Mutations in a minibinder against a GST C-terminal domain-containing protein

The target was a GST C-terminal domain-containing protein from the Telluria group.

Target sequence: MLDFYYVATPQGQQLLMFLEETGLPFRRIPKANSLAMVDHWPMDAGEPLALQESGAMLLYLAEKAGFGLPAGMRARTEARQWLFWQKSFECHGRETAELFSTLDKQLAEQAYLCGEQYSVADIACFPWVSARGAQLAAYPSLARWFHAISQRPATQRAYGREMSTFAGAPDRPDPEVDIPALAGVLP

Starting binder sequence: MSEPERRAREALAKYLGILKALYRSGRPPTPEEDAAYAQSRRELKRAARRLERALDGLPPDPDD

Modelled complex:
């Protein structure tokens, strides 16, 4: 069971997107001042684990769920590099055009940032692209990527449920029980 | 550990086992795999809702 200290930031949206993709049960803790989690069911079955930093949270949860990190050493390493690179959106002096051009070039010949498989790299960058709000028409590969991820049921739940205190496990079955298998995992 | 917590942990382990296998395969699931995924996700959502109600001091919902 995860206690999720959600804040309405791109980093908070990264974690909501991941939790919706994996179905990990969580409780949103109201009135959080900073992004954090407590994992009461840690992988080592030890004491509750406090987590900070969205990139570290994504890596921990990807290992826990077996989702979001590609199997090959090269693709897994590239995903980790993108998790550090996404902090470029927080640096002053970095223009949207520069950041979007970098993403667009990476996506010119592949479906996702680390190849043909959706990963934590994509989850980390998507909320930043959404938050910048720039018109994507100038970045055709980025626009295709953004549209594909926005159509994922988990993405739609994450953005439609950001105000909910129990976003990962609603009181009643939702449309996800009828989704095709892991739409975000399989092409 | 309470009964709702035990059931939620069991349902989660089952669901994550299926999710991990499908993610690592990299191929489209068969209809049988789709059905197993959908059923396991439904069971997890029910178990998680029961745990949330128990933590809030509410009785089980007969529809869960």
């Amino acid at each position: 069971m995860l206690d999720f200290y959600y804040v309405a930031t791109p980093q908070g949206q990264q974690l909501l997107m991941f939790l919706e993709e994996t179905g990990l049960p969580f409780r949103r803790i109201p009135k959080a001042n900073s992004l954090a989690m407590v994992d009461h069911w840690p992988m080592d079955a030890g004491e509750p684990l406090a987590l900070q930093e969205s990139g570290a949270m994504l890596l921990y949860l990807a290992e826990k769920a077996g989702f979001g990190l590609p199997a090959g050493m090269r693709a897994r390493t590239e995903a980790r590099q993108w998790l550090f690179w996404q902090k470029s959106f927080e640096c002053h002096g970095r223009e949207t055009a520069e950041l979007f051009s970098t993403l667009d070039k990476q996506l010119a010949e592949q479906a996702y940032l680390c190849g043909e498989q959706y990963s934590v790299a994509d989850i980390a960058c998507f909320p930043w692209v959404s938050a910048r709000g720039a018109q994507l028409a100038a970045y055709p590969s980025l626009a295709r990527w953004f549209h594909a991820i926005s159509q994922r049921p988990a993405t739609q739940r994450a953005y439609g449920r950001e105000m909910s205190t129990f976003a990962g496990a609603p009181d009643r079955p939702d449309p996800e029980v009828d989704i095709p298998a892991l739409a975000g995992v399989l092409p | 550990m309470s009964e709702p917590e035990r059931r939620a942990r069991e349902a989660l382990a089952k669901y994550l086992g299926i999710l991990k296998a499908l993610y690592r395969s990299g191929r489209p699931p068969t209809p049988e795999e789709d059905a197993a995924y959908a059923q396991s996700r439904r069971e997890l959502k029910r178990a998680a809702r029961r745990l949330e109600r128990a933590l809030d001091g509410l009785p089980p919902d007969p529809d869960d």

All structures and effects on binding were predicted by computer rather than measured.

1. D63R changed a loop residue near the binder's C-terminus, where Asp63 had no lasting contact with the target. The mutation was predicted to be neutral, and the starting design remained the incumbent, the best so far. The pose shifted, but Arg63 also found no stable partner, which probably explains why its charge mattered little.

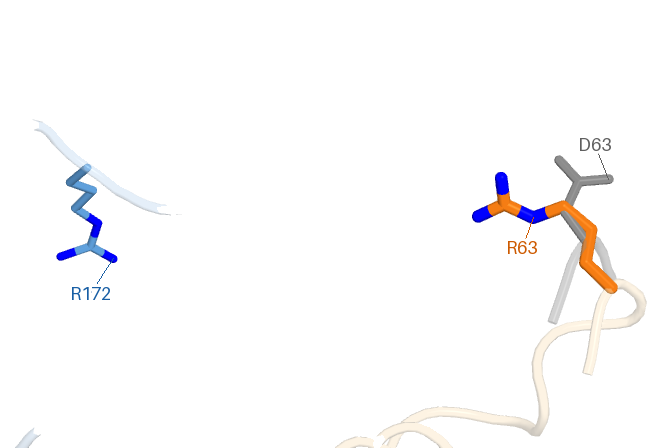
D63R is shown with target Arg172, the old side chain in gray, the new one in orange and the target in blue. These views use one predicted model apiece and draw its polar contacts as dashes; the text counts only contacts that most of the models share.

2. Y23F removed the hydroxyl from Tyr23 in binder helix 1. The tyrosine lay against target Phe67, Gly68, Leu69 and Gln117, hydrogen-bonding through its backbone to Gln117 and through its side chain to the target's Tyr118 backbone. Predicted affinity fell. The mutant could not be placed reliably, but the missing hydroxyl bond is a likely cause.

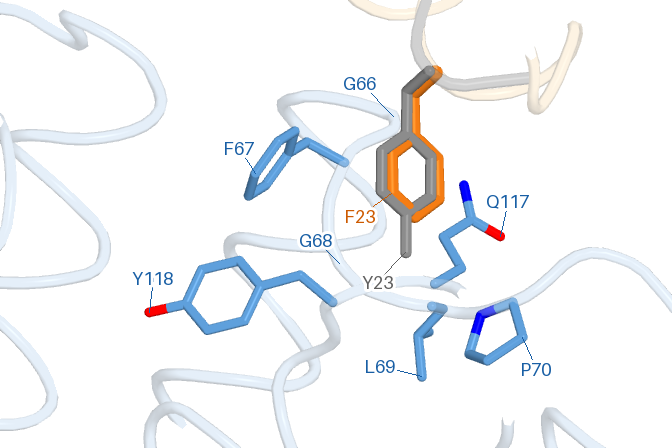
Y23F is shown with target Gly66 to Pro70, Gln117 and Tyr118.

3. K20S shortened Lys20 of helix 1, which rested on target Gly66. The predicted effect was negative. The binding geometry became uncertain, so it is only a guess that serine was too short to cover this target loop.

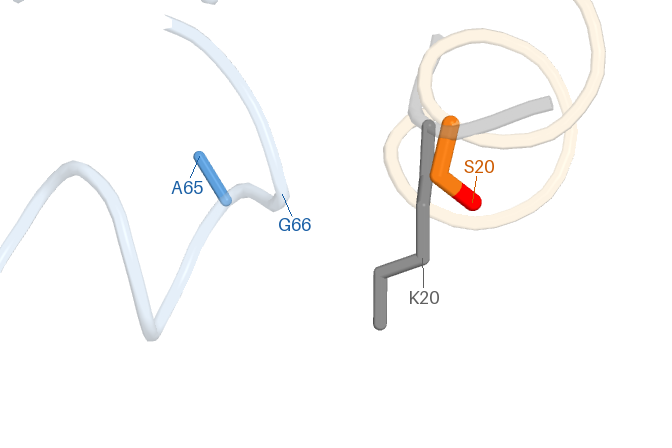
K20S is overlaid on the incumbent's pose, beside target Ala65 and Gly66.

4. L51Y put an aromatic ring in helix 2, where Leu51 touched target Met1 and Trp41. Predicted affinity rose, and the mutant became the incumbent. Tyr51 kept both partners in a shifted pose, while binder Glu52 gained contact with target Arg27. A broad ring may fit against methionine and tryptophan better than leucine does.

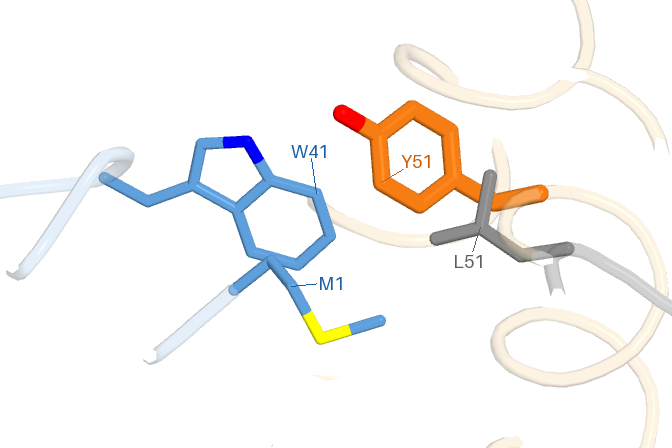
L51Y is shown with target Met1 and Trp41.

5. L12P replaced Leu12, which sat in helix 1 against target Pro25 and Trp41. This was predicted to be strongly deleterious. Pro12 retained only Trp41, the pose moved, and binder Glu5 lost its hydrogen bond and packing with that tryptophan. Proline lacks a backbone amide hydrogen and probably distorted the helix.

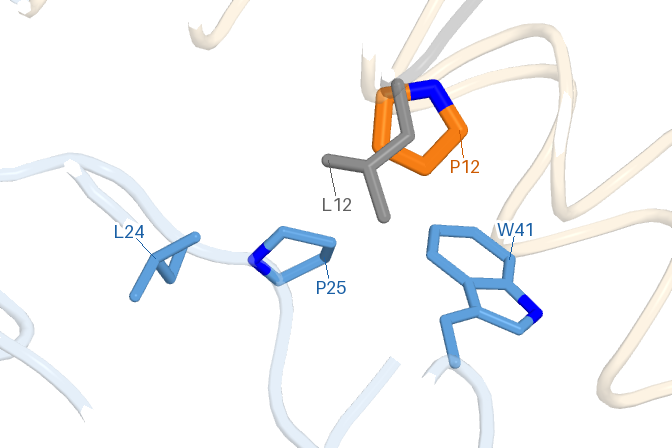
L12P appears beside target Leu24, Pro25 and Trp41.

6. Y51I exchanged the ring lying against target Met1 and Trp41 for a β-branched side chain. Predicted affinity fell sharply. In a shifted pose, Ile51 reached only Met1, and target Arg27 lost its contact with binder Glu52 and its salt bridge with binder Asp56. Isoleucine apparently could not span the same patch.

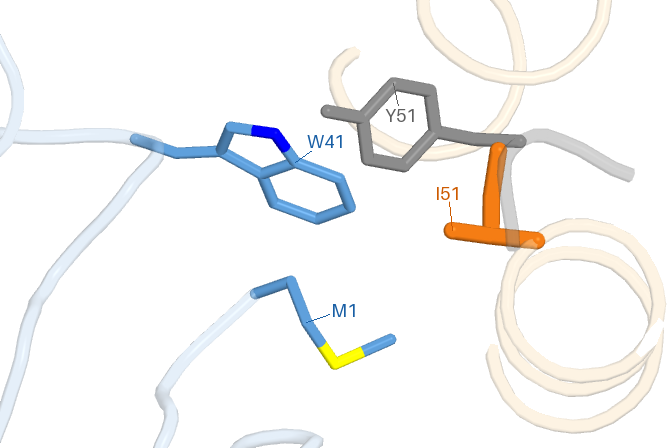
Y51I is shown with target Met1 and Trp41.

7. D34A trimmed Asp34, a helix 2 residue without a persistent target partner. The predicted effect was positive, and the incumbent became D34A/L51Y. Ala34 met target Ile179 as the pose adjusted. Binder Tyr37 gained target Val177 and Leu182, and binder Arg41 also reached Val177. A methyl group probably suited this nonpolar surface better than a carboxylate, and alanine also favors helices.

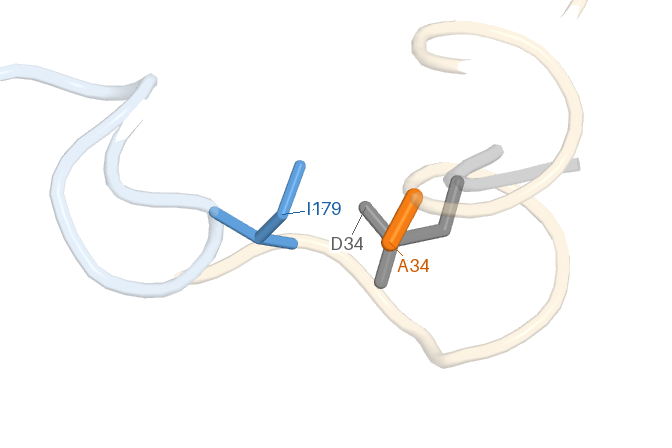
D34A appears beside target Ile179.

8. Y23W enlarged binder Tyr23, which then touched target Phe67 to Leu69, Gln117 and Ala183 and hydrogen-bonded to Gln117 and Tyr118. The mutation was predicted to be deleterious. Trp23 added contact with target Gly66 and bonded to the Leu69 backbone, but lost both original hydrogen bonds, while binder Tyr37 and Arg41 left target Val177. Wider coverage seemingly could not replace tyrosine's bonding geometry.

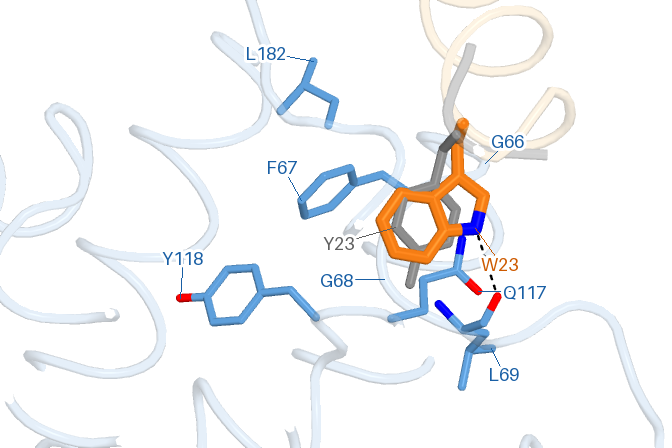
Y23W is shown with target Gly66 to Leu69, Gln117, Tyr118 and Leu182.

9. E52K reversed the charge of Glu52 in helix 2, which touched target Met1 and formed a salt bridge with target Arg27. A large fall in predicted affinity followed. Lys52 held no lasting contact, and the pose shifted, with losses as far away as binder Tyr23. Repulsion from Arg27 is a plausible cause.

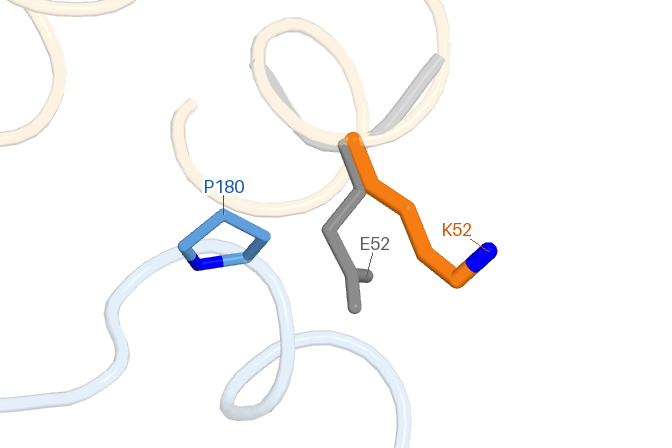
E52K is shown with target Pro180, with the earlier binder overlaid on the mutant's pose.

10. A8L added bulk in helix 1, where Ala8 lay against target Trp41. The predicted effect was strongly negative. No dependable arrangement of the complex emerged, though leucine may simply have been too large for the space beside the tryptophan.

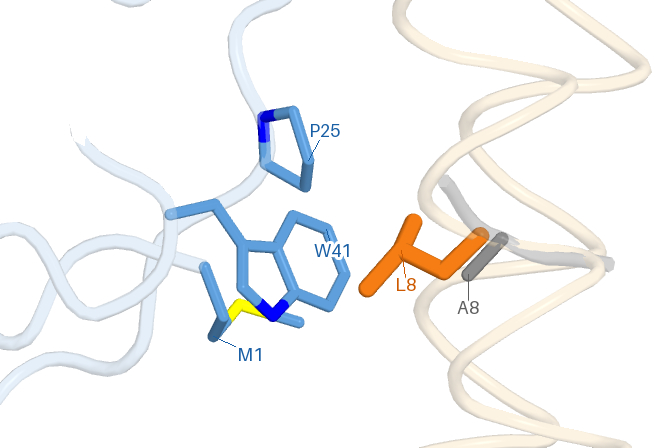
A8L is overlaid on the incumbent's pose, beside target Met1, Pro25 and Trp41.

11. L55Q put a polar side chain in place of Leu55 of helix 2, which only grazed target Arg27. Predicted affinity was essentially unchanged, and the mutation was not kept. Gln55 had no stable target contact, suggesting that this position contributed little.

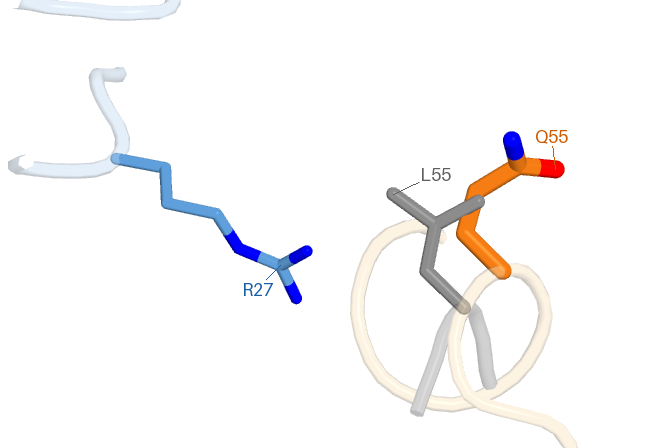
L55Q appears beside target Arg27.

12. Y51D placed a short, charged side chain where binder Tyr51 met target Met1 and Trp41. Predicted affinity fell. Asp51 scarcely reached either partner, and binder Tyr37 and Arg41 lost target Val177. As with isoleucine, loss of the ring's broad surface was the likely cost.

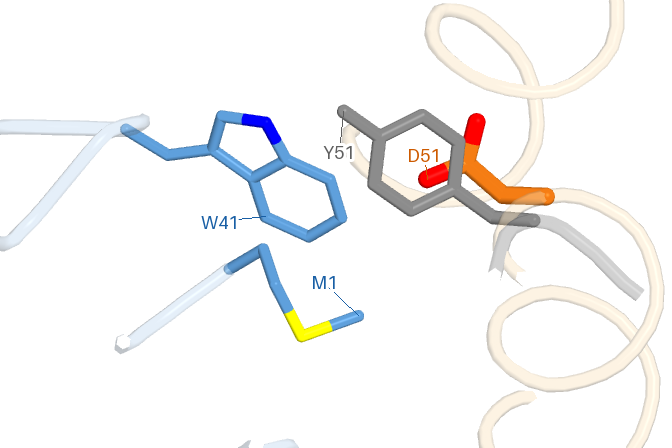
Y51D is shown with target Met1 and Trp41.

13. Y15S removed the ring of Tyr15 in helix 1, which leaned on target Thr22 and hydrogen-bonded to its backbone. The change was predicted to be deleterious. Ser15 kept no consistent contact, and the binder adopted a different pose. Serine also has a hydroxyl, but presumably could not carry it far enough.

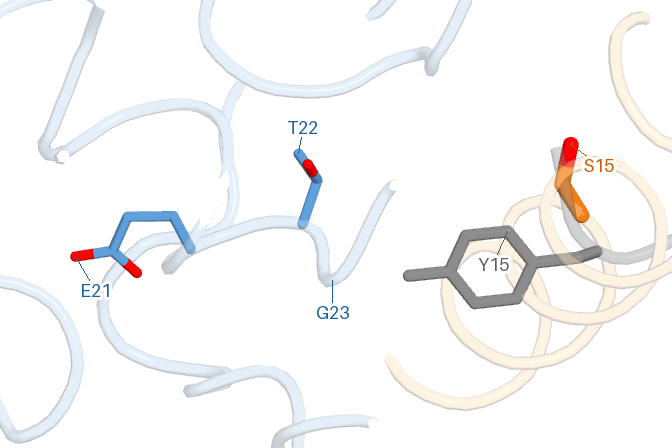
Y15S appears beside target Glu21, Thr22 and Gly23.

14. K45D reversed the charge of Lys45 in helix 2, which lightly brushed target Asp174. It was predicted to be beneficial, making D34A/K45D/L51Y the incumbent. Asp45 formed a salt bridge with target Arg172, and binder Arg42 formed another with Asp174. Binder Tyr37 and Arg41 traded target Val177 for Pro175, while binder Pro29 left target Ile179. Better charge pairing along this stretch probably outweighed the losses.

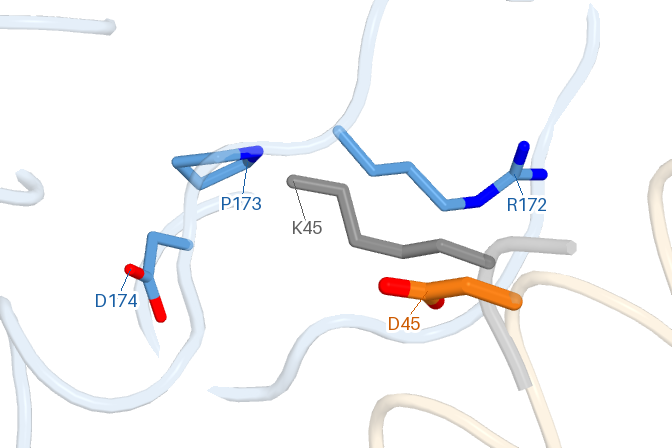
K45D is shown with target Arg172, Pro173 and Asp174.

15. Y51L restored the original leucine where binder Tyr51 contacted target Met1 and Trp41. Predicted affinity fell steeply. Leu51 kept both partners, so local contacts alone do not explain the result. Elsewhere, binder Arg42 lost its salt bridge to target Asp174, binder Asp45 lost its packing against target Arg172, and binder Arg41 came near the like-charged target Arg157. The ring may have helped position all of helix 2.

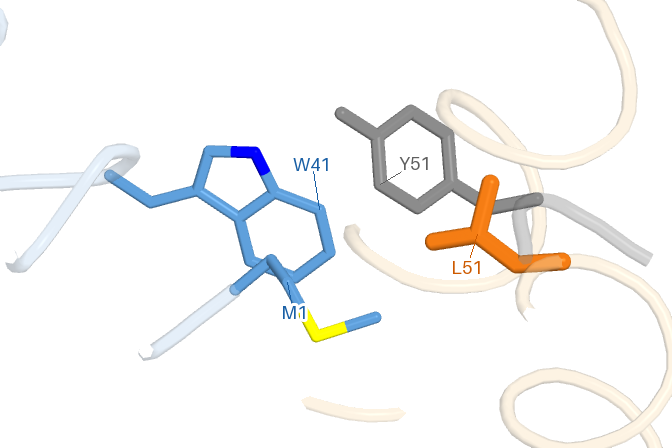
Y51L is shown with target Met1 and Trp41.

16. L16I substituted an isomer for Leu16 of helix 1, which nestled against target Leu24, Lys64 and Ala65. The predicted effect was neutral, and the incumbent kept its leucine. Ile16 touched the same residues, suggesting that either nonpolar shape fitted here.

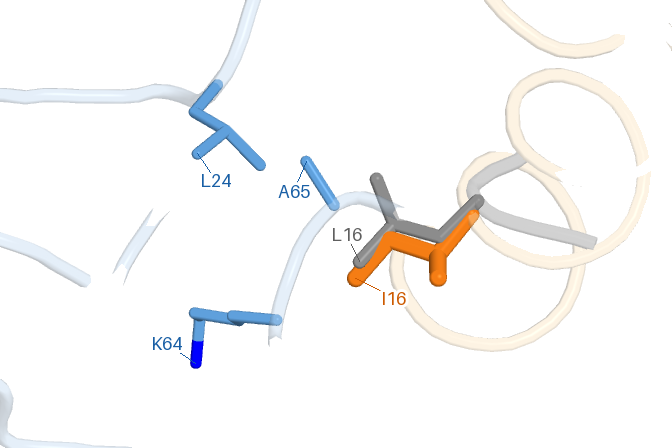
L16I appears beside target Leu24, Lys64 and Ala65.

17. Y23R put a flexible, charged side chain in place of binder Tyr23, which lay along target Phe67 to Leu69 and hydrogen-bonded to Gln117 and Tyr118. This was predicted to be highly deleterious. Arg23 retained only Phe67 and bonded to the target's Gly66 backbone, while binder Leu16 and Leu19 also lost contacts. Like the other replacements here, arginine probably could not reproduce the combination of a ring and a well-placed hydroxyl.

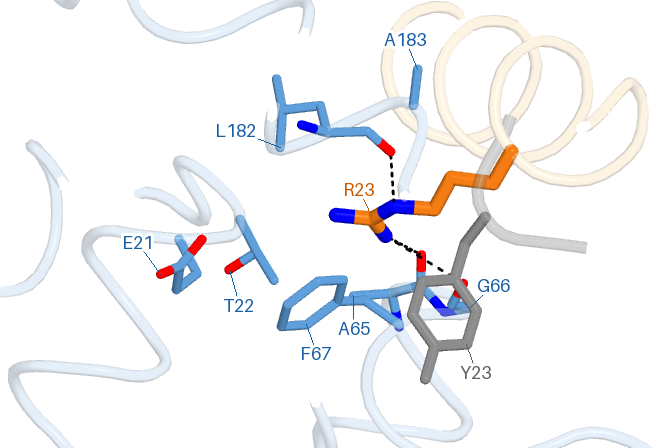
Y23R is shown with target residues including Thr22, Gly66, Phe67 and Leu182.

The best design overall was D34A/K45D/L51Y, whose predicted binding was far better than that of the start and whose interface was modelled with confidence.

Final binder sequence: MSEPERRAREALAKYLGILKALYRSGRPPTPEEAAAYAQSRRELDRAARRYERALDGLPPDPDD

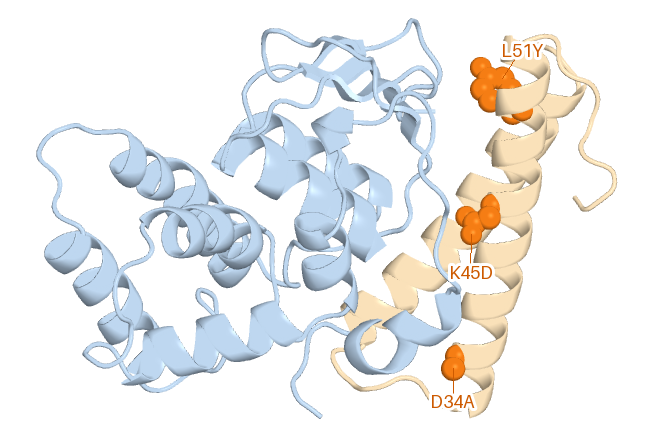
The final complex is shown with the target in pale blue, the binder in pale orange and the D34A/K45D/L51Y side chains as orange spheres.

Against this target, the predictions favored a binder that surrounds target Trp41 with a small residue at position 8, leucine at 12 and tyrosine at 51. They also favored tyrosines at binder positions 15 and 23, each offering a ring for packing and a hydroxyl for the target backbone. Between these, position 16 accepted leucine or isoleucine, and lysine did better than serine at 20. On helix 2, the preferred choices were alanine at 34 beside target Ile179, and acidic residues at 45 and 52 facing target Arg172 and Arg27, respectively.

The predictions disfavored bulk at binder position 8, proline at 12, serine at 15, positive charge at 52, and every tested replacement of Tyr23 or Tyr51. Positions 55 and 63, with little or no target contact, tolerated the mutations tried but gained nothing from them.